Mutating a minibinder against a spermine/spermidine acetyltransferase

A phenylalanine sat on a glycine-rich loop of the spermine/spermidine acetyltransferase from Microbulbifer, offering a broad aromatic ring among very small neighbours. Together with nearby strand residues and a helix rich in lysine and arginine, it formed the site for an 88-residue minibinder. All structures and effects on binding described here were computed predictions, and none was measured.

Target sequence: MIKVERFSNLYSAEVLQISLPPDQLRYVCTPKSFMADHCETTHLYLIKSEGVVIGYFKADLAYFKSYSFCPEDGLGMRAFAIDKSCQGRGLGVLSVQSIVEYLTQEYRYHSSVYLTVNCNNLKAIRCYKKCGFLDTGDLYFGGAAGPQHVMRISLQ

Starting binder: QAFDSWYARQARRIRQLIRYLRALLRALKRSRKGRRHSNNGSDDDDDDGGFANFSFRLDDDEDDEDVIRELYEEIEFLEQILERFRHQ

This is the structural model for those sequences.
């Protein structure tokens, strides 16, 4: 059972224990950087499997201010990461499915979720497609790790 | 020594990415035929550091044919982006 839960400082130690494969560090932020990004428009979330924290992500309500491809009623999904010991077990797909379901219920004024994903991150691209994300056909070039696909999914 | 434009820099990044994806495609096709062609000479067949995260798939139900098709589609898309850059 995958569950999404709002981050609080009660979970700081568990988040710090999340370990990412070295080749993924260029795509997502570290646990420390994740927890440091508190603000009114950036909501921090945990991903739990059977009560255990296995990952995290950010919901960015101000994504449209930084990314011209995102409409004003689009929600940004950033910094999605799953602990390396939990990867390759189908938990990525289950996590993204749970995220979309949660965001649909929690963010009633947003009609879609947008994200970027590096073009060479084939595992992540395949995961998002399996969960119903559509490639918009746009590339984002502002990232240091190379060109990124812009993908989206409708909420509701 | 010509000054690189933004479009020239991004085109180089896209061409490098296409080369990477084509290398993945070749490696995947070799794996499908089996490793019977592996030479005991220890040449270029096992040191592909750029494919570390490809030796382990996210899902057990991944089909090599689907991955190959997706690689062709990705390369085709990137080549179309390069073509658009030539009109800039």

The binder used two helices and the long loop between them. Its W6, Q10, I14 and F85 gathered around that phenylalanine, target F141, while its F77 and I81 covered target L139. Acidic residues in its loop and second helix paired with target R126 and K130. This design was the first reference, the running best from which each mutant was made and against which it was judged.

The first mutant changed Q to I at position 10 and N to H at position 53, and predicted binding was reduced. On the first helix, I10 still lay against target F141, while loop residue 53 lost a faint contact with target D23. The loop gained contacts elsewhere, but binder I14 and L21 let go of target F141 and L122, possibly a poor trade.

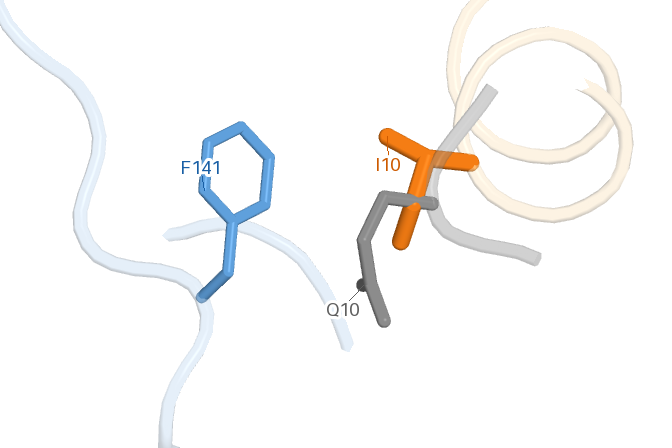
Q to I at position 10 beside target F141, with the old side chain gray, the new one orange and the target's residues blue. Throughout, dashed lines are the polar contacts of just the one model drawn; the text goes by what most predictions agree on, which may be fewer bonds.

Changing E to K at position 62, D to S at position 63 and L to E at position 78 reduced predicted binding sharply. Binder E62 had formed a salt bridge with target R126, and L78 had grazed target L139. The mutant could not be placed reliably. Lysine facing a basic helix and glutamate beside a leucine were both plausible causes.

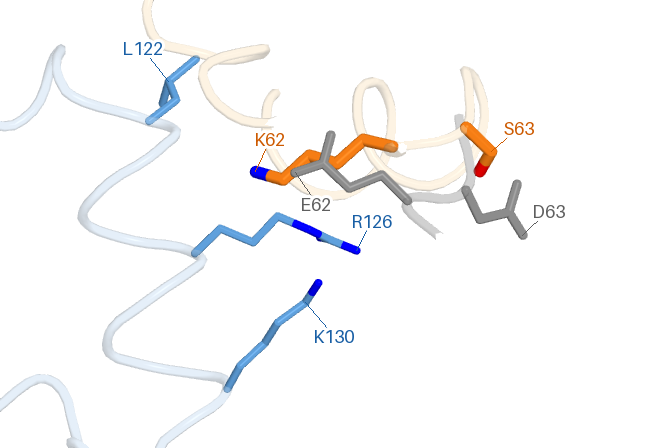
E to K at position 62 and D to S at position 63, laid onto the earlier pose, with target L122, R126 and K130.

With R to V at position 84 and F to K at position 85, predicted binding fell. These residues ended the second helix, where R84 had brushed target G137 and F85 had rested on target F141. The new pose was uncertain, but giving up ring-to-ring packing for a flexible, charged side chain may have been costly.

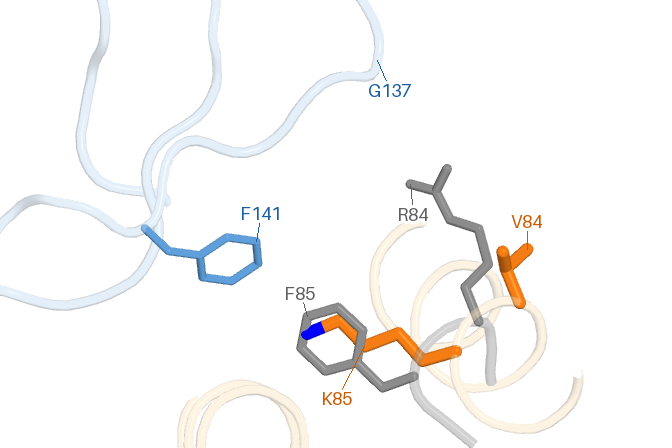
F to K at position 85 and R to V at position 84, with target G137 and F141.

Two loop mutations, F to E at position 56 and D to Y at position 59, left predicted binding essentially unchanged. The binder shifted, losing the backbone hydrogen bond from position 56 to target K123 and the salt bridge from position 59 to target K130. Y59 instead leaned on target R126, which may have compensated.

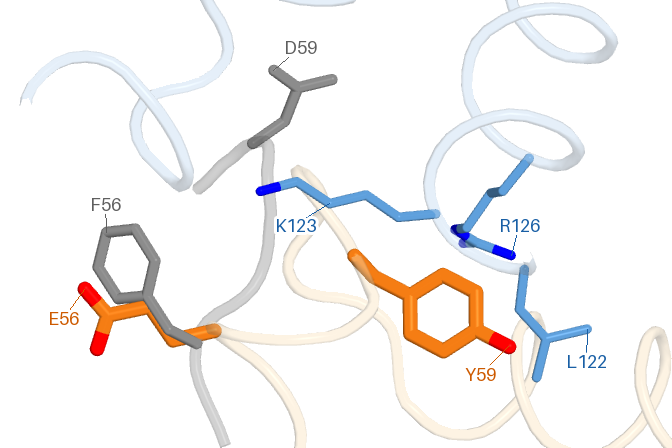
D to Y at position 59 and F to E at position 56 near target L122, K123 and R126, with the old binder laid onto the new pose.

A mutant combining N to A at position 53, F to K at position 56 and F to L at position 77 had reduced predicted binding and no dependable pose. Binder F77 had spanned target G137, L139 and H149. A smaller leucine might have covered that surface less well, though the loop mutations could also have contributed.

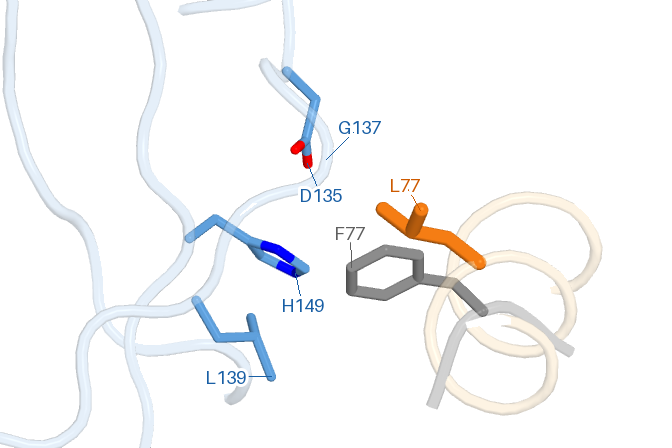
F to L at position 77, with target D135, G137, L139 and H149.

Next came R to Q at position 57 and E to F at position 70, and predicted binding improved greatly. On the second helix, E70 had made a salt bridge with target R126, whereas F70 nestled among target L122, I125, R126 and K129. Arginine and lysine have long hydrocarbon stems, so a basic patch can also cradle a ring. New salt bridges joined binder E74 to target K129 and binder R84 to target D138, and R84 hydrogen bonded to the target's G137 backbone. Since Q57 only skimmed target K123, F70 seemed the likelier cause, although it was not tested alone. Both mutations entered the reference.

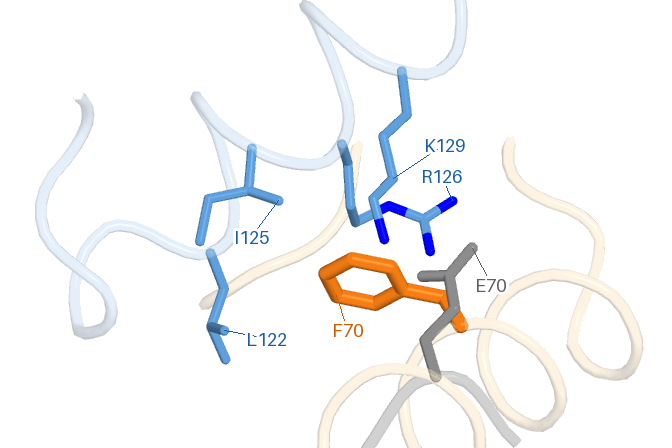
E to F at position 70, with target L122, I125, R126 and K129.

Mutating W to M at position 6, Q to I at position 10 and F to Y at position 70 brought a large drop in predicted binding. Binder W6 and Q10 had both touched target F141, and F70 had sat against the target helix. Less cover for F141, or a hydroxyl poorly accommodated near target L122 and I125, could have been responsible, but the pose was too uncertain to tell.

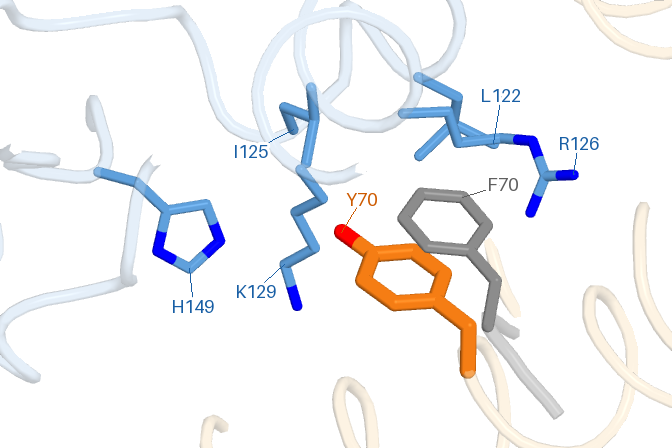
F to Y at position 70, with target L122, I125, R126, K129 and H149.

The combination of L to I at position 17, L to M at position 58 and L to H at position 78 improved predicted binding. In a shifted pose, I17 kept target C119 and exchanged target N120 for P147. Loop residue 58, previously against target R126, now also reached L122 and K123, perhaps helped by methionine's flexibility. H78 settled onto target C119 and L139, which leucine had only grazed. Closer packing may explain the gain, and all three mutations were carried forward.

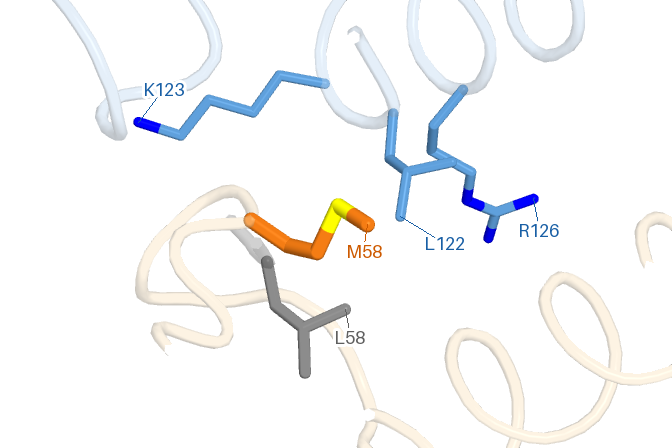
L to M at position 58, with target L122, K123 and R126.

After L to H at position 24, I to L at position 81 and R to E at position 84, predicted binding was reduced. The binder moved, with H24 meeting target L122 and L81 staying on target L139, though binder I14 and H78 lost L139. E84 kept neither arginine's hydrogen bond to target G137 nor its salt bridge to D138, as might be expected of an acid facing another acid.

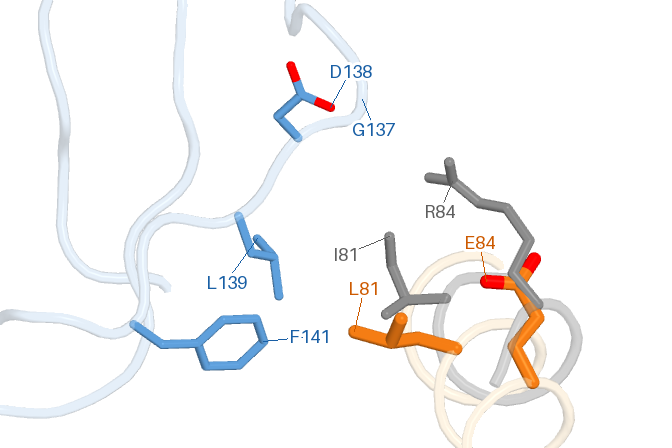
I to L at position 81 and R to E at position 84, with target G137, D138, L139 and F141.

In the loop, F to K at position 56, D to E at position 60 and E to H at position 62 lowered predicted binding. Position 56 had no lasting contact before or after. As the pose changed, position 60 lost its backbone hydrogen bond to target G88, and H62 lay against target L10 where E62 had paired with target R126 and K130. Losing that charge pairing probably contributed.

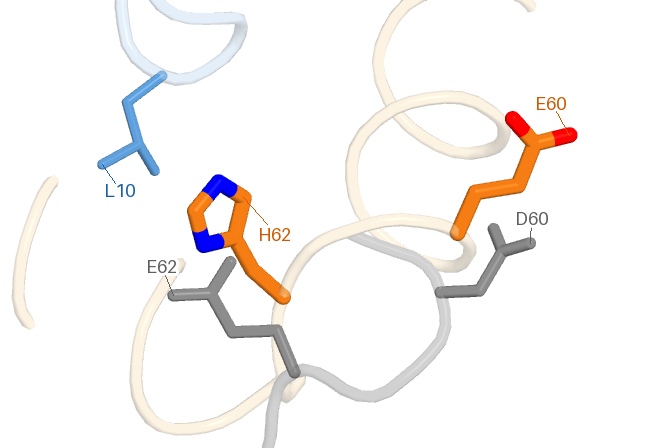
E to H at position 62 and D to E at position 60, with target L10 and the old binder laid onto the new pose.

Another mutant carried R to W at position 13, I to W at position 14 and F to M at position 70, and its predicted binding was greatly reduced. Binder R13 had lain along target G146 and P147, and I14 against target L139 and F141. No trustworthy pose emerged. The tryptophans may have crowded this region, and methionine may have been a poor substitute for the ring against the target helix.

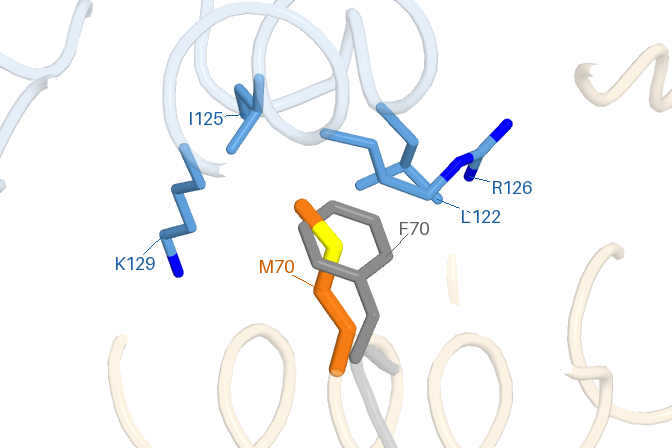
F to M at position 70, with target L122, I125, R126 and K129.

With I to V at position 14, Y to S at position 20 and Q to P at position 57, predicted binding stayed about the same, and the reference was retained. V14 held target F141 but lost L139. S20 gave up light contacts with target N120 and L122, and P57 left target K123, suggesting that these contacts were dispensable.

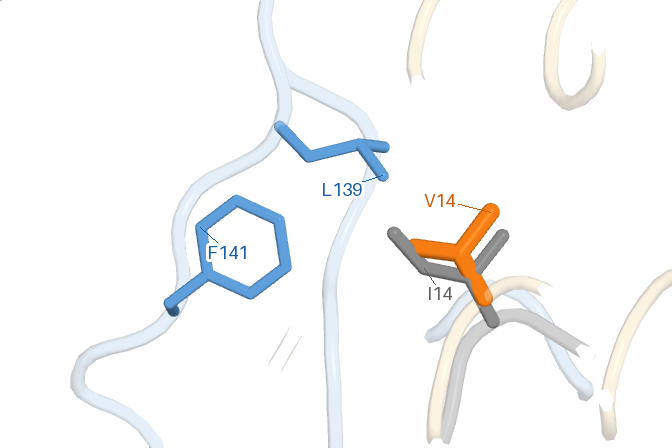
I to V at position 14, with target L139 and F141.

Changing R to Q at position 13 and Y to F at position 20 made no appreciable difference to predicted binding, and neither was kept. In an altered pose, Q13 retained target P147 but not G146, while F20 rested on target L122. These first-helix positions appeared tolerant, although a loss and a gain could have cancelled.

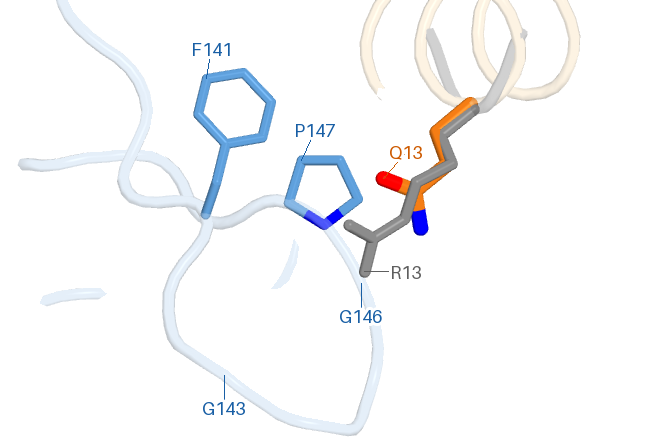
R to Q at position 13, with target F141, G143, G146 and P147.

Together, I to E at position 17, D to E at position 59 and D to T at position 60 strongly reduced predicted binding. E17 stayed on target C119 but lost P147, placing a charge where nonpolar residues had served. In the shifted complex, E59 bonded to the target's G90 backbone instead of pairing with K130, and T60 lost the backbone bond to target G88. Either region could account for the decline.

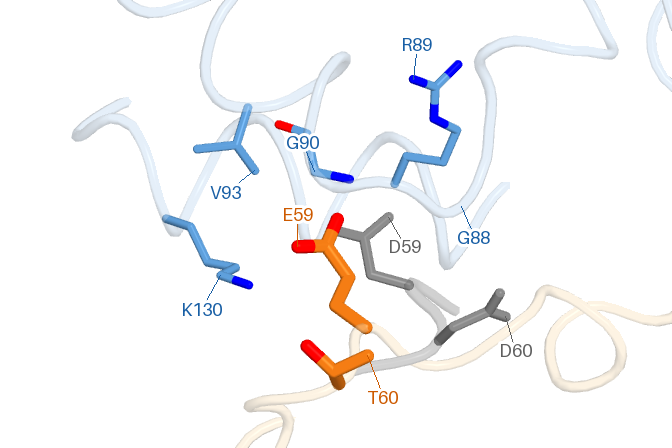
D to E at position 59 and D to T at position 60, with target G88, R89, G90, V93 and K130.

For I to R at position 14 with F to K at position 85, predicted binding fell steeply. R14 kept target L139 and bonded to the target's G137 backbone, but neither new residue held target F141. The binder shifted, bringing its R9 onto F141 while its I17 lost target P147 and its F70 lost target K129. The new contacts apparently could not replace the hydrophobic cluster.

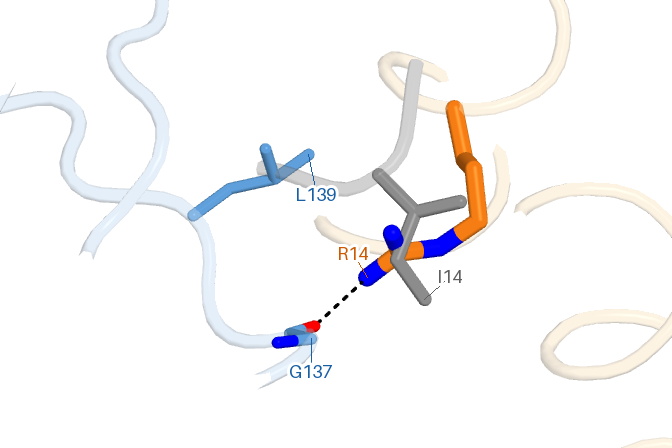
I to R at position 14 near target G137 and L139, with the old binder laid onto the new pose.

The best design overall was the eighth mutant, which differed from the start by I17, Q57, M58, F70 and H78. Its predicted binding was greatly improved over the starting binder, and its interface was modelled with confidence.

Final binder: QAFDSWYARQARRIRQIIRYLRALLRALKRSRKGRRHSNNGSDDDDDDGGFANFSFQMDDDEDDEDVIRFLYEEIEFHEQILERFRHQ

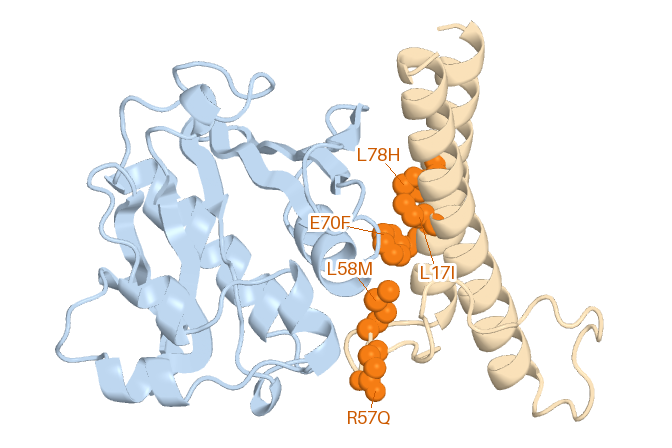
The final complex, with the target pale blue, the binder pale orange and side chains that differ from the start as orange spheres.

The predictions favored a nonpolar interface bordered by complementary charges. The preferred binder set phenylalanine at position 70 and methionine at 58 against the target helix around L122 and R126. Its W6, Q10, F85 and a compact nonpolar residue at 14, isoleucine or valine, surrounded target F141. Its F77, H78 and I81 covered target L139, and its I17 met target C119 and P147. Acids at binder positions 62 and 74 faced the target's basic helix, and arginine at 84 faced target D138.

The predictions disfavored mutants that put charges at binder positions 14, 17, 78 or 85, replaced Q10, E62 or R84, exchanged the phenylalanines at 70 or 77, or put tryptophans at 13 and 14. Positions 20 and 57 looked more forgiving. Because every mutant carried several mutations, each of these single-position preferences remained an inference.